# Fitting a nanobody to the helical face of a RelE/ParE toxin

This site mixes two kinds of chemistry. Aliphatic and aromatic side chains, which favor burial, lie along helices that also carry carboxylates, which need water or a polar partner. A binder has to cover the first without stranding the second. The target is a type II toxin-antitoxin system RelE/ParE family toxin from Nitriliruptoria, possibly one domain of it.

Target: MSARFTVEWTQTAVDDLLSIIDDVVDRDGTEAAERLYGQITNVVAGLETMPFPCRVVPELEAEGIDGYRELVVGPYRLMFAVRGAAVVLLAVLDGRRDLSELLIDRALRERD

Starting nanobody: EVQLVESGGGLVQAGGSLRLSCVASGITSSGYNMAWYRQPPGNERDWVATIKFSRTDYADSVKGRFTVSRDNAKNTLYLQMNSLEPEDTATYYCWDKLLQIWGQGTLVTVSS

The two are predicted to dock like this:
């Protein structure tokens, strides 16, 4: 038995990433932005084979909301869920902020 | 939801120039990894040019004649095509790598 997952980006996760990259272009220039873009997209691509070693999202677990995991890339937290053969990326967020409300909102919208 | 819309195609005599545009709608952020492809009548879709952040790359058949560029403020991808040849006759498509979506295409016809 082999499990390979298709990685899917939600529109909201795409918007998150592009907003972050736009800000980095403005502050630090195109080369820095390209490096970050590559770091994030490569790590997300790795979820095709290894989504389950990632930790559960602690803010959601604390609220009794199951089924959501995260990766960390630098200061960014990448929230995802596994749905059948798909890994669904739900958020790319700056983890230096208090994200509890946003993470909960994203999870509830996904279930909706 | 997100759509890519090409424009600027038409009939032009050999040696002439055209500028194609591709506007993304339904998204407010920039597309950082985009490409132009073309499909000549009765043939497969061929790669023409790529822009990834500030880097560009071109198929050998168009190098020196075509220029890809992007206006991030307008969320618009451009293809400047100079010194057009009848062999450039094709439907031209833009492609966004992150979103994995195609535009509808714009027809370019180069007459002898």
């Amino acid at each position: 038995m082999s499990a390979r997952f298709t990685v899917e980006w939600t529109q909201t996760a795409v918007d998150d990433l592009l907003s972050i990259i736009d800000d980095v272009v403005d502050r630090d220039g195109t080369e820095a932005a390209e490096r970050l873009y590559g770091q994030i997209t490569n790590v997300v691509a790795g979820l095709e084979t290894m989504p389950f070693p990632c930790r559960v999202v602690p803010e959601l677990e604390a609220e009794g909301i199951d089924g959501y995991r995260e990766l960390v890339v630098g200061p960014y937290r990448l929230m995802f869920a596994v749905r059948g053969a798909a890994v669904v990326l739900l958020a790319v967020l700056d983890g230096r902020r208090d994200l509890s409300e946003l993470l909960i909102d994203r999870a509830l919208r996904e279930r909706d | 939801e997100v759509q890519l819309v090409e424009s600027g195609g038409g009939l032009v005599q050999a040696g002439g120039s055209l500028r194609l545009s591709c506007v993304a709608s339904g998204i407010t952020s920039s597309g950082y990894n985009m490409a132009w492809y073309r499909q000549p009548p009765g043939n497969e879709r061929d790669w023409v040019a790529t822009i990834k952040f500030s880097r560009t790359d071109y198929a050998d058949s168009v190098k020196g004649r075509f220029t890809v560029s992007r206006d991030n403020a307008k969320n618009t991808l451009y293809l400047q095509m100079n010194s057009l040849e009848p062999e450039d006759t094709a439907t031209y498509y833009c492609w966004d790598k992150l979103l994995q979506i195609w535009g509808q295409g714009t027809l370019v016809t180069v007459s002898s």

All structures and changes in binding described here are predictions, not measurements. Numbering is sequential along each chain, not by an antibody scheme. Changes are always in the binder, and each variant is made from the best design so far, called the reference.

## S29I and L99N

Binder S29 in CDR1 rests against target L18, and L99 in CDR3 against target V14. Toward the target, the variant is predicted to be a much weaker binder than the reference. It has no reliable pose. Lost nonpolar cover on V14 or awkward branching at 29 could be responsible.

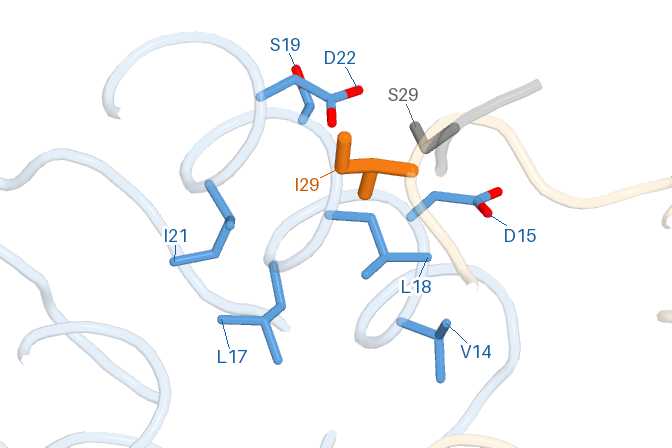
S29I overlaid on the reference pose near target D15, L18 and S19, with the old side chain gray, the new one orange and target residues blue. Throughout, dashed lines are the polar contacts of just the one model drawn; a bond that most other predictions lack is treated as absent in the text.

## Y32F and F53V

Binder Y32 in CDR1 contacts target L18, I21, D22 and V25, hydrogen-bonding to D22. F53 in CDR2 lies against target I21, T30, A33, E34 and Y37. Computed against the reference, the outcome is strongly negative for binding. The pose is uncertain, but removing both a hydroxyl and a broad ring plausibly costs polar and nonpolar contact together.

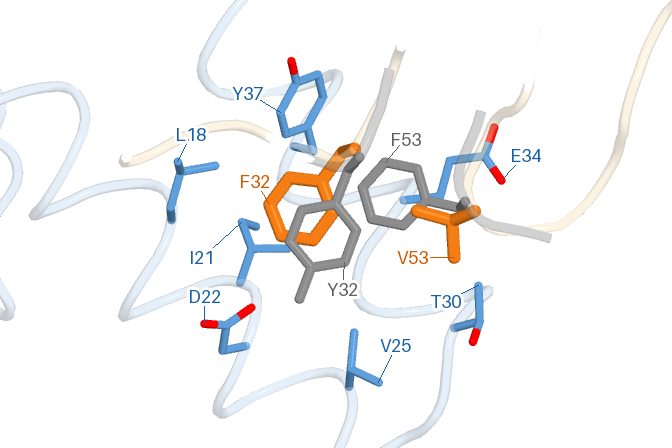
Y32F and F53V overlaid on the reference pose near target I21, D22 and Y37.

## S30G

Binder S30 in CDR1 only grazes target L18 and D22. Next to the reference, the variant is predicted to bind worse. No dependable pose emerges, and such faint contacts do not explain the loss. Glycine may loosen the loop in this setting.

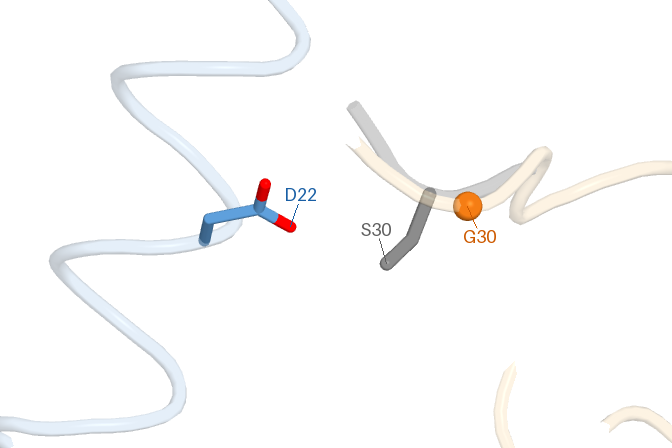
S30G near target D22.

## F53Y and R55F

Binder F53 reaches from target I21 to Y37, while R55, also in CDR2, forms a salt bridge with target E34. The variant is modelled as the weaker binder, with an unresolved placement. Phenylalanine cannot pair with a carboxylate, and the added hydroxyl at 53 may also fit poorly.

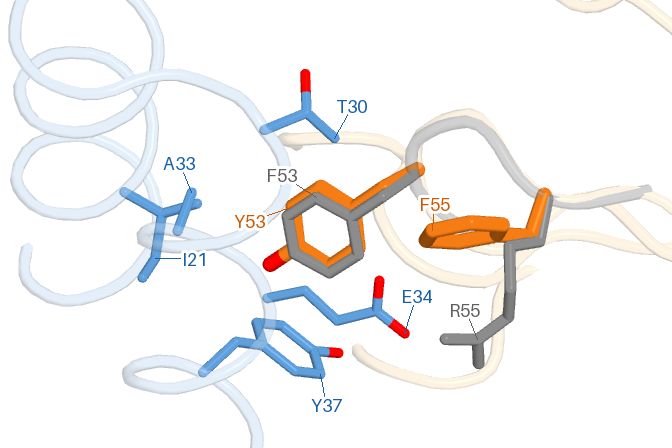
F53Y and R55F overlaid on the reference pose near target I21, E34 and Y37.

## F53Y and L98E

Alongside the F53 change, this variant replaces binder L98 in CDR3, which nestles against target W9, L17 and L18. The computed outcome is strongly negative for binding, and the complex is poorly defined. Burying a carboxylate on that hydrophobic patch would be costly, though the tyrosine may contribute.

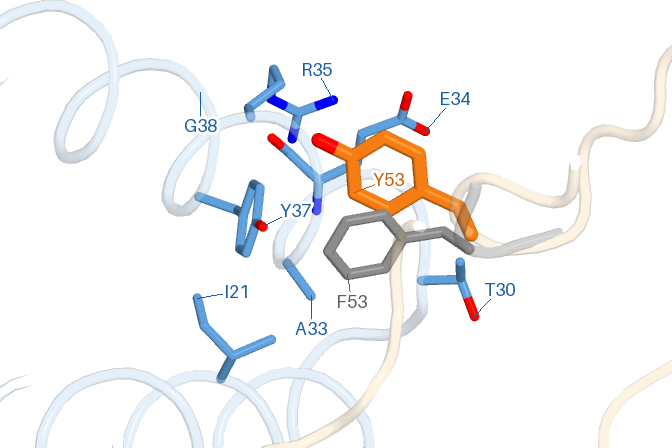
F53Y overlaid on the reference pose near target T30, A33, E34 and Y37.

## R55K

Binder R55 pairs with target E34. Next to the reference, the variant is predicted to bind about equally well. Lysine keeps the salt bridge, suggesting that either long cation serves. The reference retains arginine.

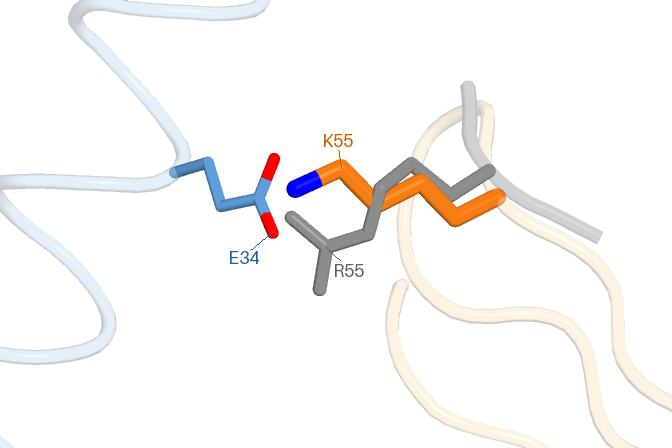
R55K beside target E34.

## S30Y and L98V

Binder S30 brushes target L18 and D22, and L98 covers target W9, L17 and L18. The variant is predicted to be the weaker binder, and its pose is unreliable. Valine may fall short of the patch, or tyrosine may crowd CDR1.

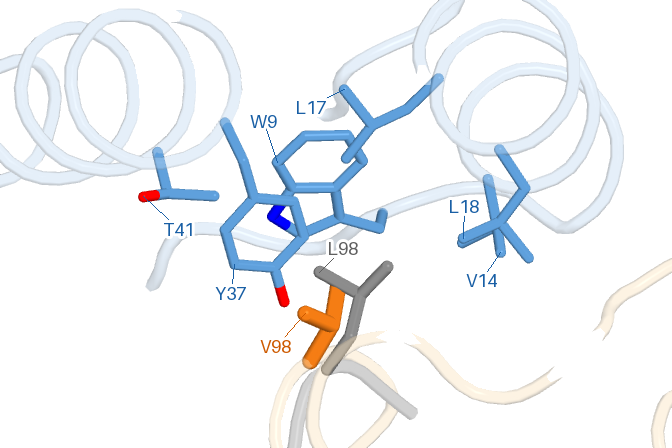
L98V near target W9, L17 and L18.

## S54Q

Binder S54 in CDR2 makes glancing contact with target T30. Computed against the reference, the outcome is negative for binding. With no trustworthy pose the cause is unclear, although glutamine may be too long for the space beside T30.

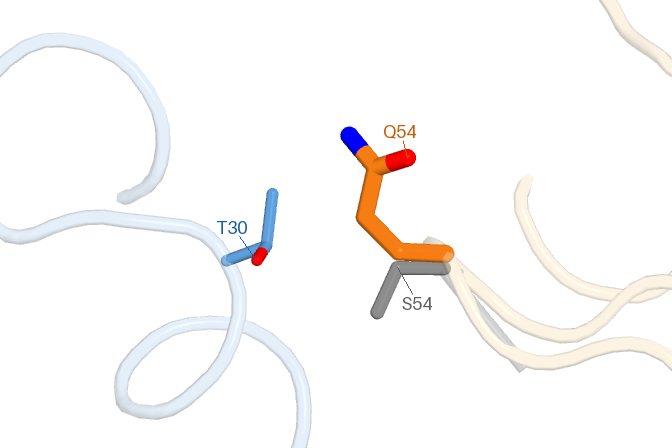
S54Q near target T30.

## S29L and Y32T

Binder S29 meets target L18, and Y32 spans target L18 to V25 while hydrogen-bonding to D22. The variant is predicted to bind worse than the reference and does not dock convincingly. Threonine probably lacks the reach of tyrosine, but leucine's share of the loss is unknown.

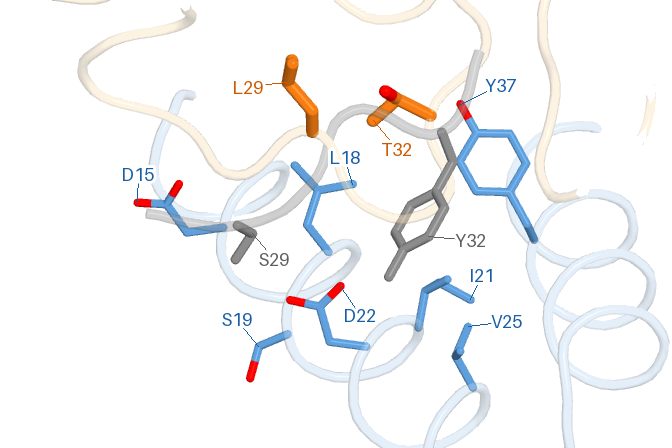
S29L and Y32T overlaid on the reference pose near target L18, I21, D22 and V25.

## S29H and S30G

Both binder serines lie by target L18, with S30 also skimming target D22. Toward the target, the variant is predicted to be the stronger binder, and it becomes the reference.

H29 still rests on L18 and G30 remains marginal, so the contacts offer little explanation. Because S30G alone was unfavorable, the gain likely comes from histidine or from the pairing. A polar ring may suit a leucine flanked by acids.

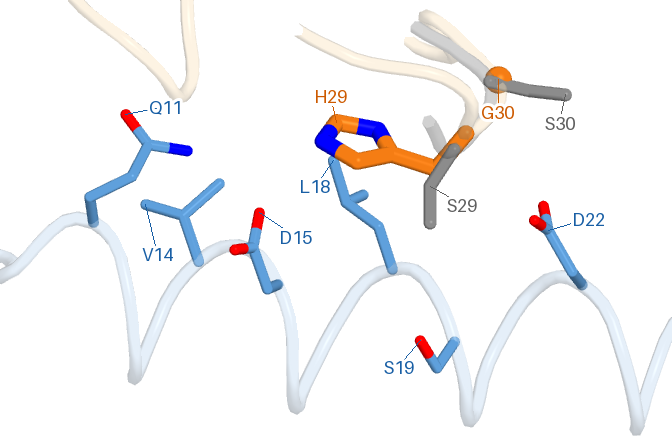
S29H and S30G near target D15, L18, S19 and D22.

## F53Y and L99D

Binder F53 covers the target surface around A33 and Y37, and L99 touches target V14. The computed outcome is strongly negative for binding, with no settled pose. Aspartate would cover V14 poorly and could repel nearby target D15, though its effect cannot be separated from the tyrosine's.

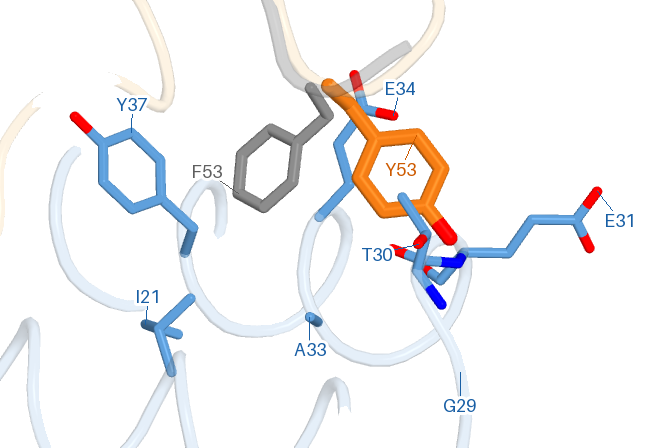
F53Y overlaid on the reference pose near target I21, T30, A33 and Y37.

## N33D and L99R

Binder N33 in CDR1 just reaches target Y37, and L99 lies against target V14. Next to the reference, the variant is predicted to bind better, and both changes are carried forward.

D33 now presses against Y37 and hydrogen-bonds to it. R99 keeps the V14 contact, which binder L98 also gains. A carboxylate is a good acceptor for a tyrosine hydroxyl, and arginine offers a nonpolar stem with a charge suited to this acidic helix. Either change may drive the gain.

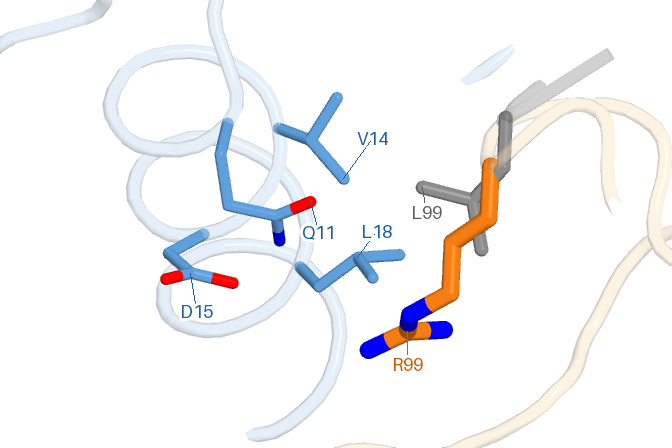
L99R near target Q11, V14, D15 and L18.

## S54D

Binder S54 lightly touches target T30 and E34. The variant is modelled as the stronger binder and becomes the reference.

D54 sits against T30 and hydrogen-bonds to it, while binder H29 gains contact with target D15. Given the earlier loss with glutamine, a short acceptor seems to fit here, even with E34 nearby.

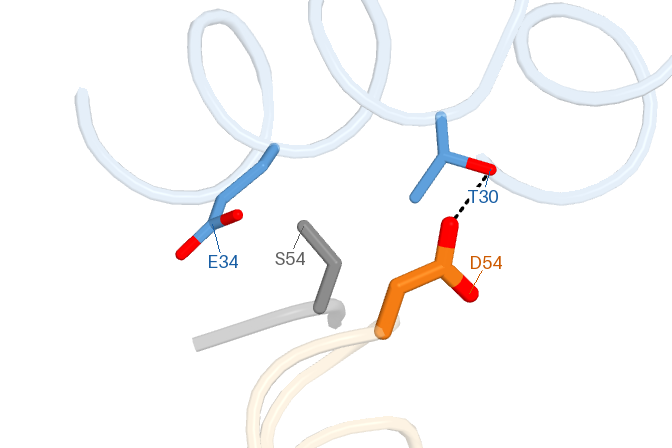
S54D beside target T30 and E34.

## L98F and R99K

Binder L98 contacts target W9, V14, L17 and L18. R99 lies along V14 and, in the current reference, forms a salt bridge with target D15. Computed against that reference, the outcome is strongly negative for binding.

F98 keeps leucine's contacts and adds target Y37, and the binder's G30 backbone gains a hydrogen bond to target D22. K99, however, trades V14 and D15 for L18. The lost bridge or strain from the larger ring may outweigh the additions.

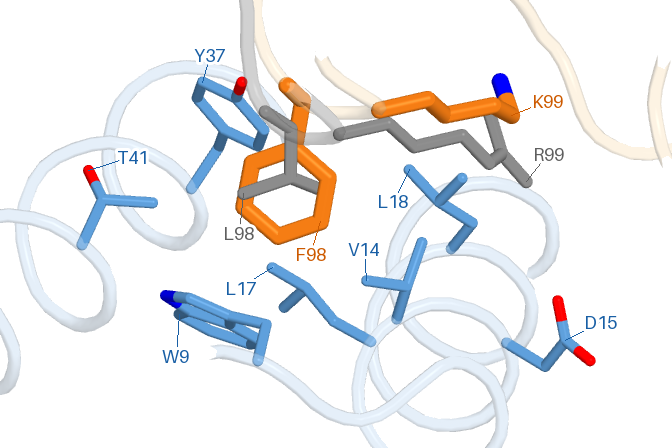
L98F and R99K near target W9, V14, D15, L18 and Y37.

## G30V and F53Y

Binder G30 is in faint contact with target L18, and F53 lies between target I21, A33 and Y37. The variant is predicted to bind far worse, and its placement is uncertain. Valine could distort CDR1. F53Y has accompanied a loss each time, which casts suspicion on the hydroxyl without isolating it.

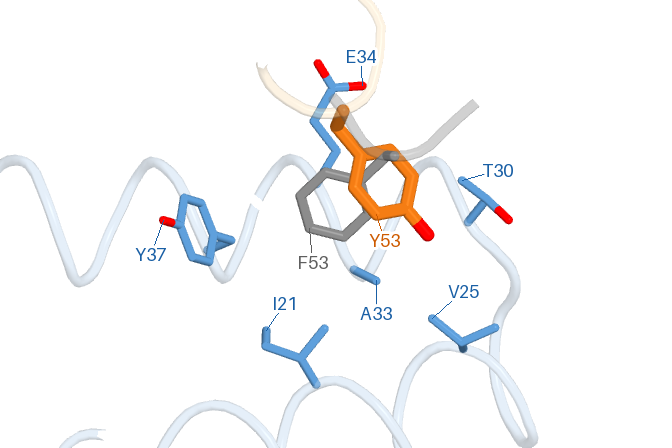
F53Y near target I21, T30, A33 and Y37.

## R55W and L98K

Binder R55 pairs with target E34, and L98 occupies the hydrophobic patch by target W9. The variant is predicted to be a much weaker binder, with no clear pose. It removes a charge that had a partner and probably puts another where none is available.

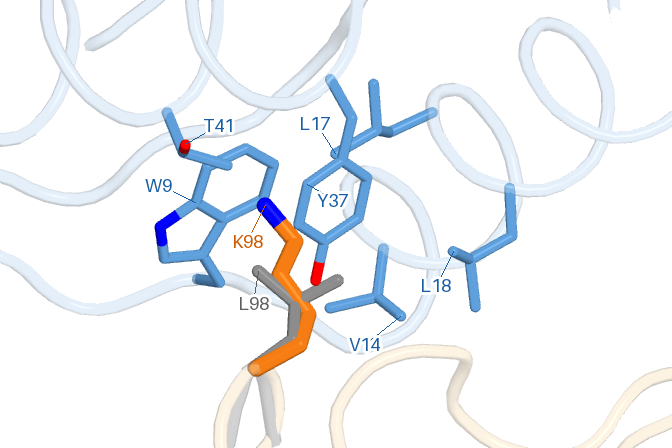
L98K overlaid on the reference pose near target W9, V14, L17 and L18.

## T28H and L98D

Binder T28 in CDR1 grazes target D15, while L98 covers target W9, V14, L17 and L18. The computed outcome is strongly negative for binding, and no credible pose results. A short carboxylate against nonpolar residues is the likelier cause, though histidine is not tested alone.

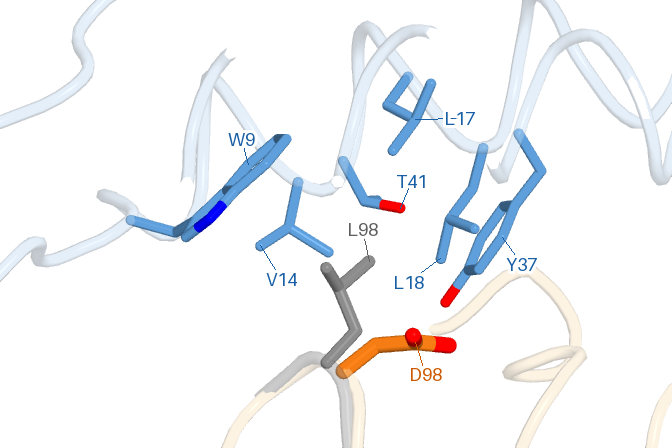
L98D overlaid on the reference pose near target W9, V14, L17 and L18.

## F53D and L98I

Binder F53 and L98 cover the target's nonpolar surfaces around I21 and W9, respectively. The variant is predicted to bind far worse than the reference, and its geometry is unresolved. Aspartate gives up the ring and brings like charge toward target E34, which could mask any effect of isoleucine.

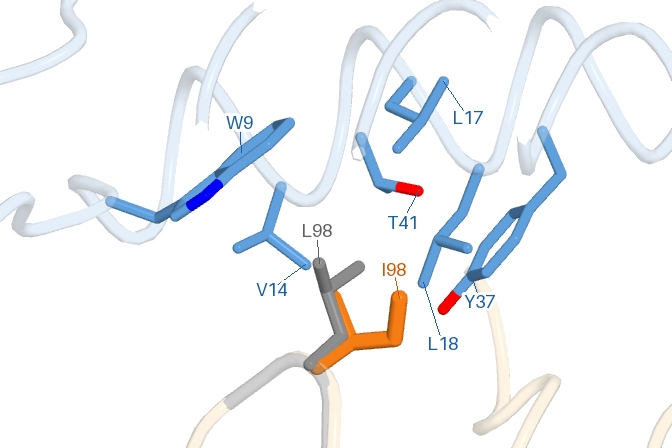
L98I overlaid on the reference pose near target W9, V14, L17 and L18.

## G26A and Y32F

Binder G26 in CDR1 skims target Q11. Y32 contacts target L18, I21 and V25 and hydrogen-bonds to D22. The variant is modelled as a much weaker binder.

F32 retains L18 and I21 but loses V25 and the D22 bond. A26 has no consistent target contact, and binder H29 loses target D15. The missing hydroxyl is a plausible cause, although alanine may also shift the loop.

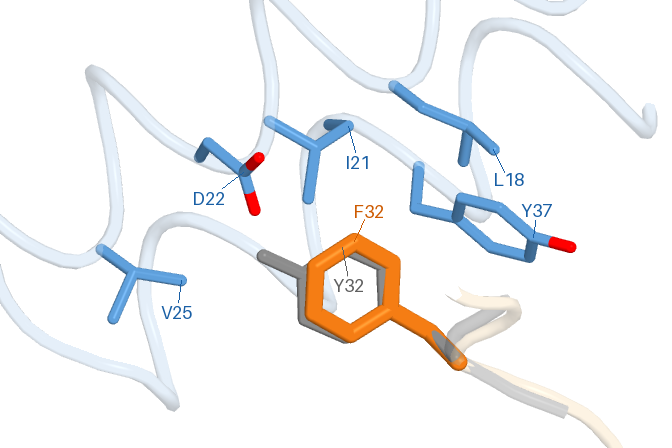
Y32F near target L18, I21, D22 and V25.

## What the target asks of a binder

The best design carries S29H, S30G, N33D, S54D and L99R. It is predicted to bind far better than the starting nanobody, with a confidently modelled interface.

Final design: EVQLVESGGGLVQAGGSLRLSCVASGITHGGYDMAWYRQPPGNERDWVATIKFDRTDYADSVKGRFTVSRDNAKNTLYLQMNSLEPEDTATYYCWDKLRQIWGQGTLVTVSS

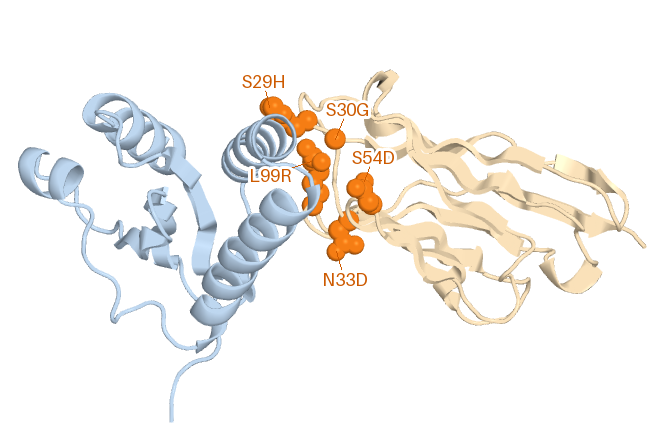
The final complex, with the target pale blue, the binder pale orange and side chains that differ from the start as orange spheres.

The predictions favor a nonpolar center: binder L98 against target W9, V14, L17 and L18, F53 across target I21, A33 and Y37, and Y32 over target L18, I21 and V25. Every variant altering these positions fares worse, although each carries a second change.

Around that center, they favor matched polar partners. Binder Y32 and H29 hydrogen-bond to target D22, with H29 also touching D15, L18 and S19. R99 covers target V14 and pairs with D15, arginine or lysine at 55 pairs with target E34, and the short D54 hydrogen-bonds to target T30. D33 enters with a bond to target Y37 but is not among the main final contacts, and G30 helps, if at all, only in company with H29.

The predictions argue against charge at 98, an acid at 53 or 99, glutamine at 54, and losing the hydroxyl at 32 or the cation at 55. Extra bulk at 30, 53 or 98 also looks unfavorable, even where a variant gains contacts.